The starting design is an 80-residue minibinder directed at an IPExxxVDY family protein from Hymenobacter, or possibly a single domain of that protein.

Target sequence: MTNSIITFSAAYDDGLGIFDVTIRHRAIEAHMHFYGEPDAWNQFGKQLLSFPRSAVDCVTFEAGSNAQDQDFLILQAYCYNAGGHSALKVVVADNHNDPSRYRLEFSIPAEPASLNKLGRLLSGWQIENNSEIVWEAQVS

Starting binder sequence: MTKEERKAAHFAKALKYSKKAARIEGKKNGIKASDEDIEVTLLDSTVNPNGTTYVFTFRVVGDGRTLIKTITFVRRPDNN

Backbone model:
Amino acid sequence: MTNSIITFSAAYDDGLGIFDVTIRHRAIEAHMHFYGEPDAWNQFGKQLLSFPRSAVDCVTFEAGSNAQDQDFLILQAYCYNAGGHSALKVVVADNHNDPSRYRLEFSIPAEPASLNKLGRLLSGWQIENNSEIVWEAQVS
Amino acid sequence: MTKEERKAAHFAKALKYSKKAARIEGKKNGIKASDEDIEVTLLDSTVNPNGTTYVFTFRVVGDGRTLIKTITFVRRPDNN
């Protein structure tokens, strides 16, 4: 039994957040690097605290752009049936030309409580005090 | 403050930090450059629930080398 794991890493440099995300799911390992304000992940975390507000709720984090030569990340919590079952959608792409181009797209099954826990981890994350958080997806 | 003034301030901050990020990227690649040798240009911006993503292209020139890359910068939501 292998649960999916996301590692959020950050460095702080005088008001600048320097972020890395590593996602391990089955045989896939994906990486994304971006910059932002120190609270970039806090805002996404806050929205996850009350997920799902309905059976069609979704909460999305996007970084970059799905355009030529641009890195792109999506993390999206969503419900995939009326029973309240949920997952975290992951898209990671670099949008370079062939042969360097890659795109990964998959979903990590995770129960609402597990996504709410991700919300608590991210919403409370002060990157100047703690350089890393780890979330392990729980299905049940 | 007007909406236009808020948008301009929001972008100016993103640009300021993207220039800092460009210097960091240059150092990672072994390029020693002065501020005049660093150019940062906006390629795209996208408003989404977690804030605004700015994508900048930067050019850093030094030691006979040129580095051209993109930087992704995520800024908190503009809810004001």

The binder's third strand pairs with an edge of the target's sheet, its Thr72 and Val74 forming backbone hydrogen bonds with target Tyr35 and Glu37. On one side of this seam, the binder's helix lies across target Asp13, Leu16, Ile18 and Tyr35. On the other, its first two strands and the loop between them meet the target from Phe61 to Ser65. All structures and outcomes described here come from computational prediction, and none has been tested by experiment. Each step applies one or more swaps to the template, the best design so far.

The first step swaps binder Lys20 to Asn: a worse binder, by prediction. In the helix, the lysine forms salt bridges and backbone hydrogen bonds with target Asp13 and Asp14 and rests against Leu16. Asparagine only grazes Leu16, and is presumably ill suited to this acidic patch because it is short and uncharged.

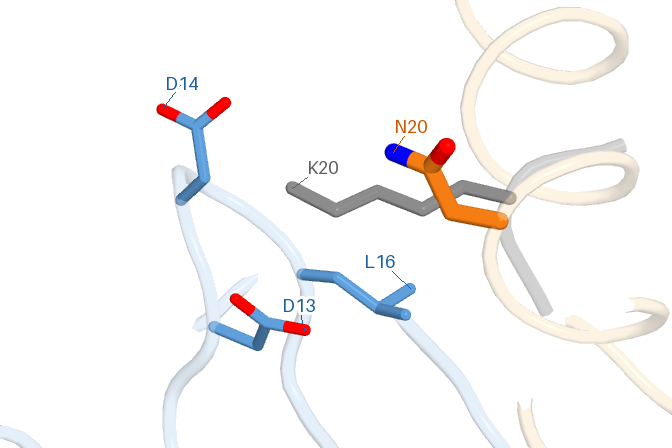
Lys20 to Asn near target Asp13, Asp14 and Leu16, with the old side chain in gray, the new one in orange and target residues in blue. Throughout, dashed lines are the polar contacts of just the one model drawn; the discussion ignores those that don't recur across predictions.

Relative to the template, a design with the helix swap Lys28 to Arg is predicted to bind about the same. The lysine only brushes target His33 and Tyr35, whereas arginine hydrogen-bonds to His33 and forms a salt bridge with target Asp20. These additions bring no evident benefit, and the template is unchanged.

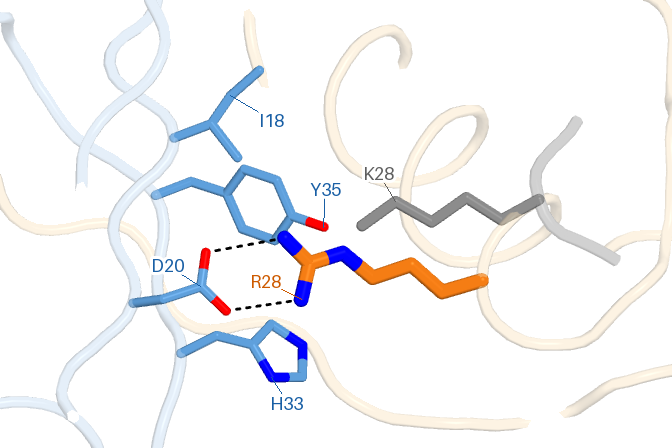
Lys28 to Arg beside target Ile18, Asp20, His33 and Tyr35.

When Arg75 to Met is introduced into the binder's third strand, predicted binding improves. Methionine still lies against target Glu37 but gives up the salt bridge, and binder Thr53 loses its hold on target Glu62 and Ala63. The contacts do not explain the gain, although Glu37 already has binder Lys13 and Arg76 as partners and may not need another positive charge. Met75 is carried forward.

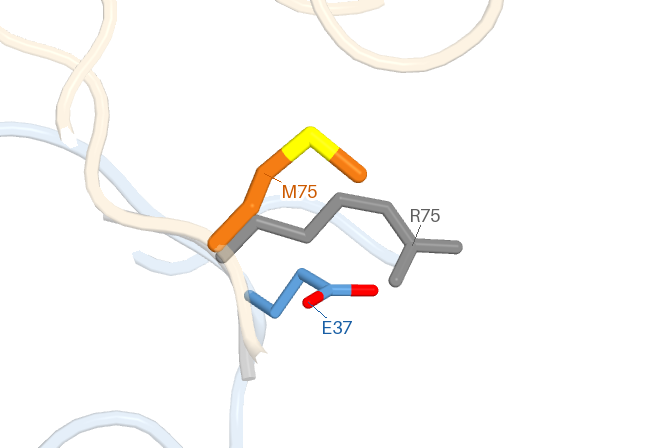
Arg75 to Met next to target Glu37.

With Glu25 to Val and Asn50 to Arg in place, computed binding is far weaker than for the template. Valine in the binder's helix cannot make the glutamate's hydrogen bonds to target His33 and Tyr35. In the loop, arginine abandons the asparagine's contact with target Phe61 and its hydrogen bond to the Glu62 backbone, and merely skims Thr60. Either loss could contribute.

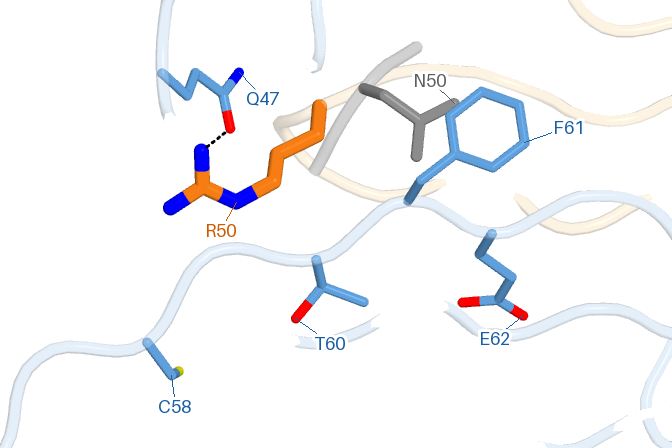
Asn50 to Arg among target Gln47, Thr60, Phe61 and Glu62.

The next step pairs Glu25 to Val with Asn48 to His: a worse binder, as modelled. Histidine, on the binder's first strand, keeps contact with target Glu62 and adds hydrogen bonds to it and to the Gly64 backbone, while valine again forfeits those to His33 and Tyr35. The recurrence suggests that Glu25 matters, though its swap is not tested alone.

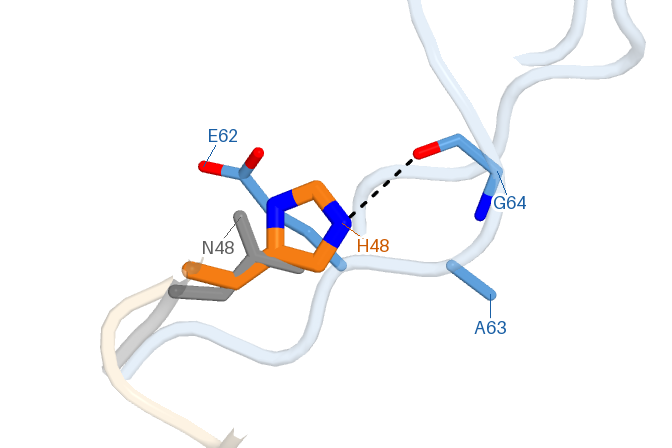
Asn48 to His beside target Glu62, Ala63 and Gly64.

Relative to the template, a design with Val55 to Thr and Pro77 to Tyr is expected to bind far worse. On the binder's second strand, threonine gains a hydrogen bond to target Gln70 but loses the valine's contact with Gly64. Loop residue Pro77 just reaches target Gln43, and tyrosine finds no lasting partner. A hydroxyl may fit poorly where a methyl group lay, but the two effects cannot be separated.

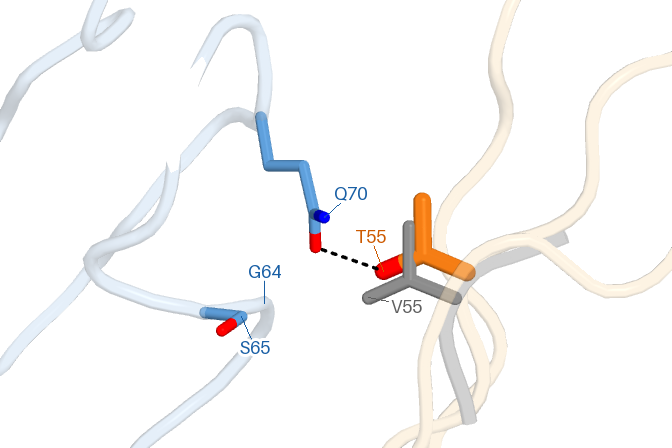
Val55 to Thr near target Gly64, Ser65 and Gln70.

When Val74 to Tyr is introduced into the pairing strand, modelled binding is greatly weakened. The backbone hydrogen bonds survive, as does contact with target Phe34, but the ring meets Ala40 and Phe61 and loses Ala63. The likely explanation is that this hydrophobic recess suits a compact side chain and is crowded by a large one bearing a hydroxyl.

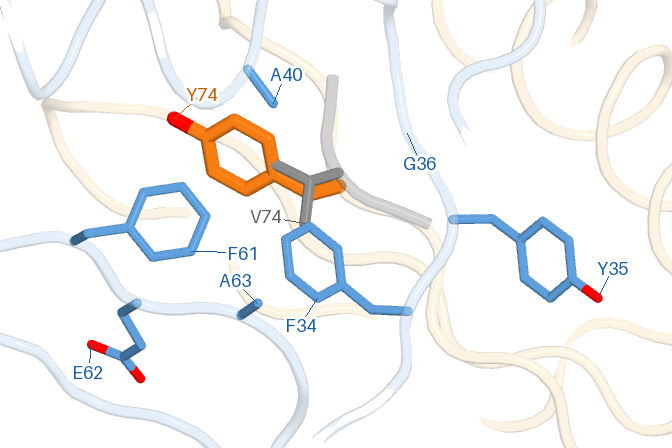
Val74 to Tyr among target Phe34, Ala40, Phe61 and Ala63.

With Asn50 to Val in the binder's loop, predicted binding is about the same as for the template. Valine loses the hydrogen bond to the target's Glu62 backbone but sits against Phe61 and Gln47. That bond appears dispensable, and the template keeps its asparagine.

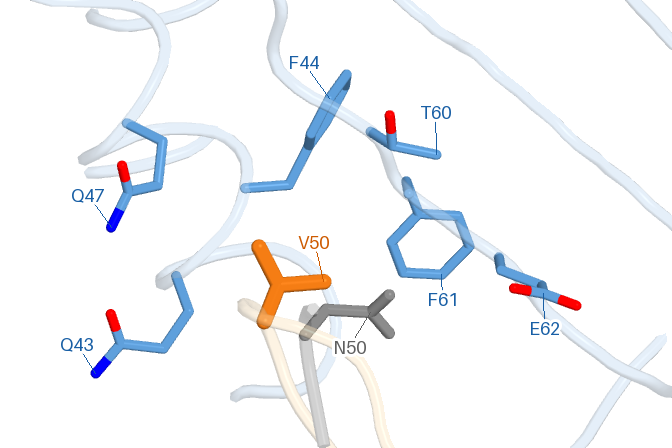
Asn50 to Val near target Gln47, Phe61 and Glu62.

Binder Lys20 to Met follows: a worse binder, as computed. Methionine is long enough to keep touching target Asp13 and Leu16, but the salt bridges and backbone hydrogen bonding disappear. Together with the asparagine result, this implies that the charged tip matters and that length alone is insufficient.

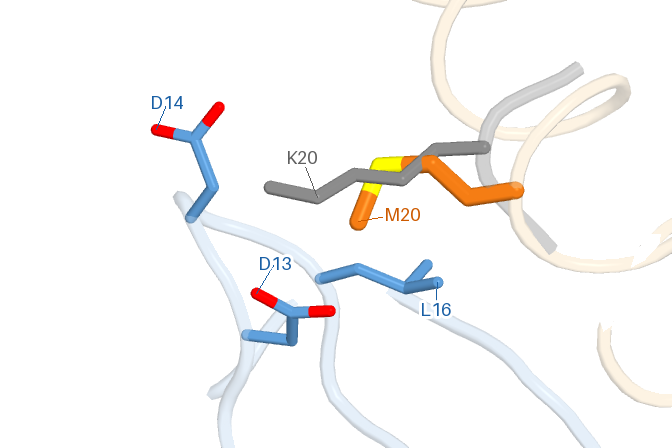
Lys20 to Met beside target Asp13, Asp14 and Leu16.

Relative to the template, a design with His10 to Arg in the helix is predicted to bind better. Neither side chain makes lasting contact with the target. Elsewhere, binder Thr53 regains target Glu62 and Ala63, and binder Phe73 meets Glu37. The effect seems indirect, perhaps reflecting arginine's helix preference or its attraction to an acidic surface. Arg10 joins the template.

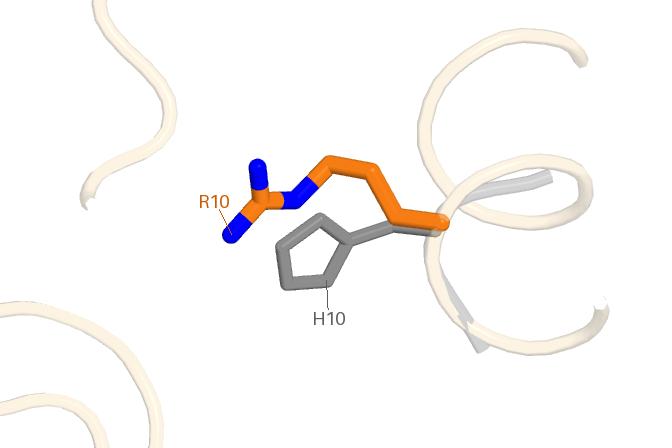
His10 to Arg, with no target residue near enough to be drawn.

When Lys3 to Glu and Lys19 to Glu are introduced together, predicted binding is weakened. Both helix positions lie off the interface before and after, so direct contacts offer no explanation. Reversing these charges makes the binder less positive, which may be unfavorable near the target's carboxylates.

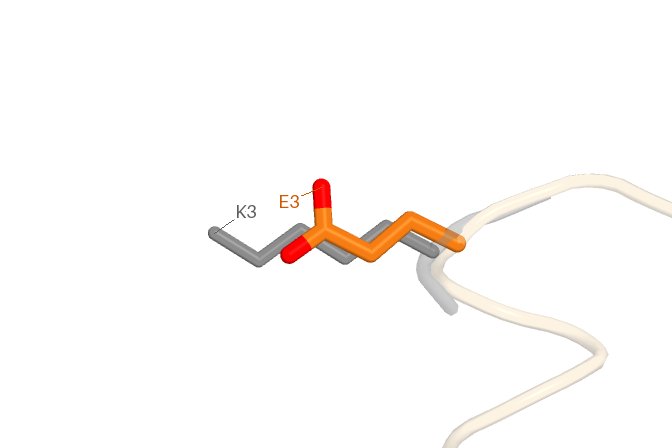
Lys3 to Glu, with no target residue within drawing range.

With Lys28 to Arg in place again, now alongside Met75 and Arg10, computed binding is weaker than for the template. Arginine once more bridges to target Asp20 and touches His33. Here, however, it replaces a lysine that hydrogen-bonds to His33, and that bond is lost, which may explain the difference from the earlier attempt.

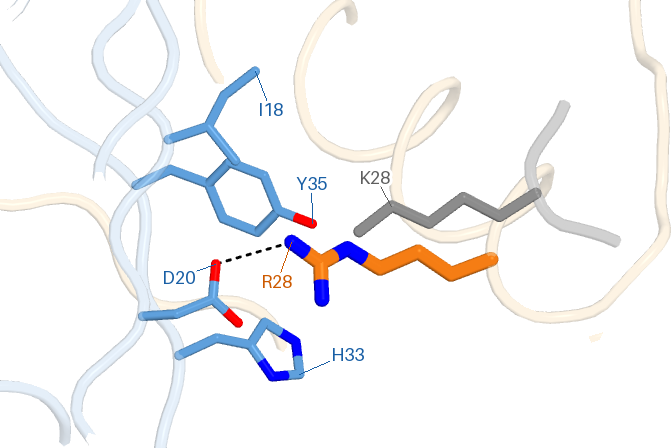
Lys28 to Arg near target Ile18, Asp20, His33 and Tyr35.

Binder Lys7 to Gln comes next: no predicted change in binding. Neither residue engages the target from this helix position, so not every positive charge seems to count. The template retains Lys7.

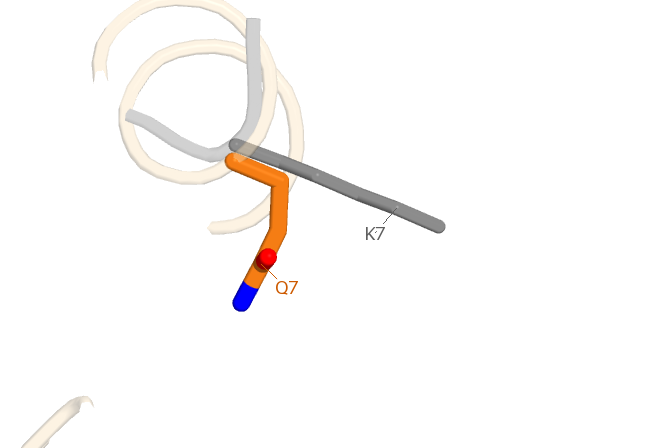
Lys7 to Gln, with no target residue close enough to show.

Relative to the template, a binder with Asn50 to Ser is expected to bind about equally well. Serine leaves target Phe61 and Glu62 and hydrogen-bonds to the Thr60 backbone, while binder Val74 picks up contact with Phe61. The loop evidently accepts small side chains of differing polarity, and Asn50 stays.

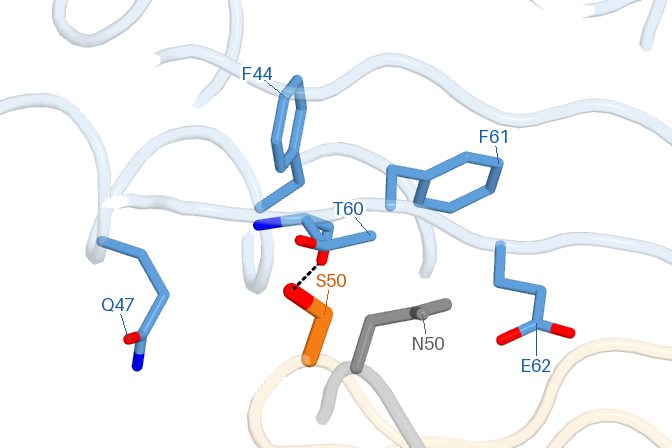
Asn50 to Ser near target Thr60, Phe61 and Glu62.

When Tyr17 to Arg is introduced into the helix, modelled binding is much weakened. Tyrosine covers target Gly15 and Leu16. Arginine gains a hydrogen bond to the Gly15 backbone and a salt bridge with Glu37, but loses Leu16. Covering this nonpolar surface appears to be worth more than the new polar bonds.

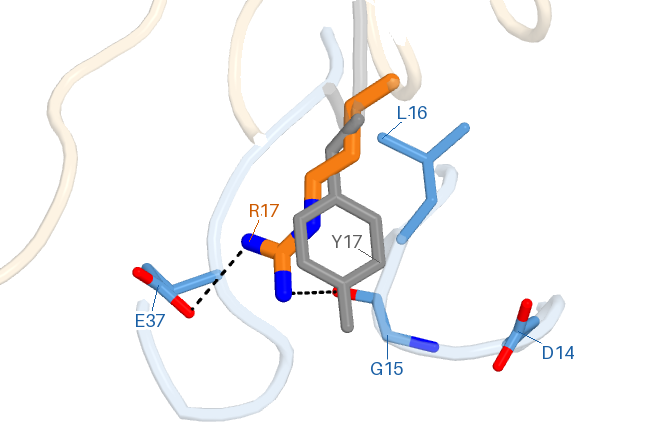
Tyr17 to Arg among target Asp14, Gly15, Leu16 and Glu37.

With Ala21 to Tyr in the helix, predicted binding is far weaker than for the template. Both side chains touch target Tyr35, but with the ring present, binder Tyr17 loses target Gly15, and binder Lys20 and Glu25 lose hydrogen bonds to Asp14 and His33 respectively. Its bulk probably wedges the helix away from the target.

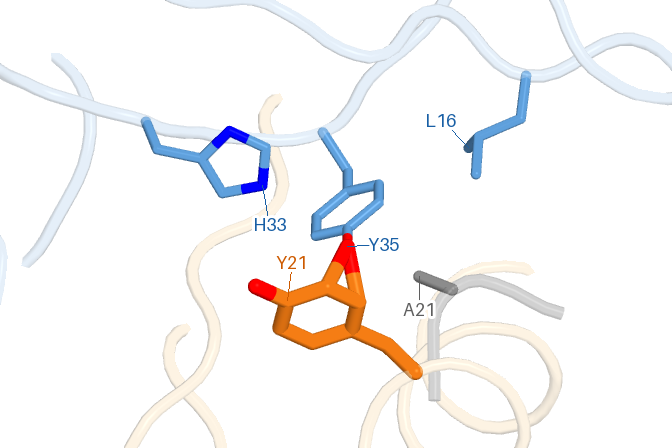
Ala21 to Tyr beside target Leu16, His33 and Tyr35.

Ile31 to Phe is then combined with Pro77 to Asn: a better binder, by prediction. Both are binder loop positions, and neither new residue holds a contact with the target. The proline's faint touch on target Gln43 goes, and binder Phe73 and Arg76 no longer rest against Glu37. The contacts leave the gain unexplained, and neither swap can be credited alone. Both are kept.

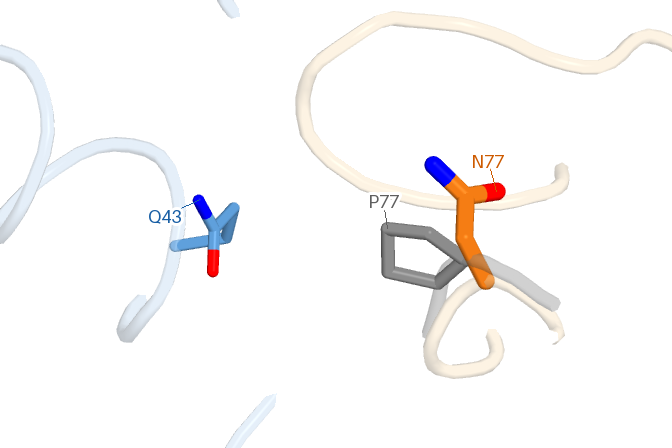
Pro77 to Asn near target Gln43.

The best design overall thus carries His10 to Arg, Ile31 to Phe, Arg75 to Met and Pro77 to Asn. It is predicted to bind far better than the starting design, with a confidently modelled interface, although only Met75 among the new residues contacts the target.

Final binder sequence: MTKEERKAARFAKALKYSKKAARIEGKKNGFKASDEDIEVTLLDSTVNPNGTTYVFTFRVVGDGRTLIKTITFVMRNDNN

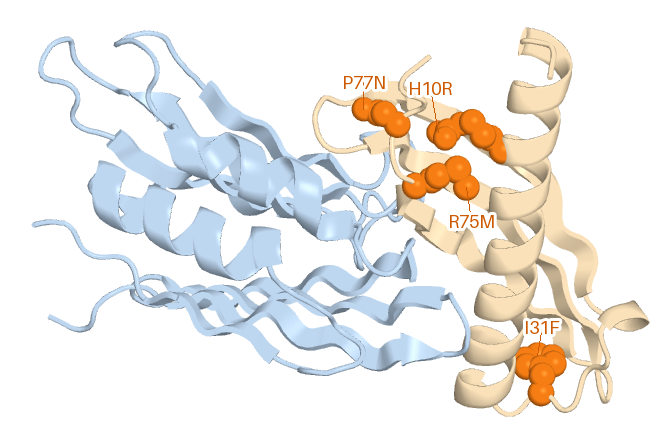
The final complex, with the target in pale blue, the binder in pale orange and side chains that differ from the start as orange spheres.

For this target, the predictions favor a binder whose strand, from Thr72 to Val74, pairs with target Tyr35 and Glu37, with a compact hydrophobic residue at binder position 74 and methionine rather than arginine at 75. The helix is best served by an aromatic ring at 17 over target Leu16, a long cation at 20 for target Asp13 and Asp14, a small residue at 21 against target Tyr35, and probably a glutamate at 25 for target His33 and Tyr35. Away from the interface, the predictions favor binder Arg10 and the Phe31 and Asn77 pair, while position 50, in contact with the target, tolerates several small side chains. They argue against bulk at binder positions 21 and 74, loss of the charge at 20, making 3 and 19 acidic together, and giving up nonpolar coverage at 17 for a salt bridge.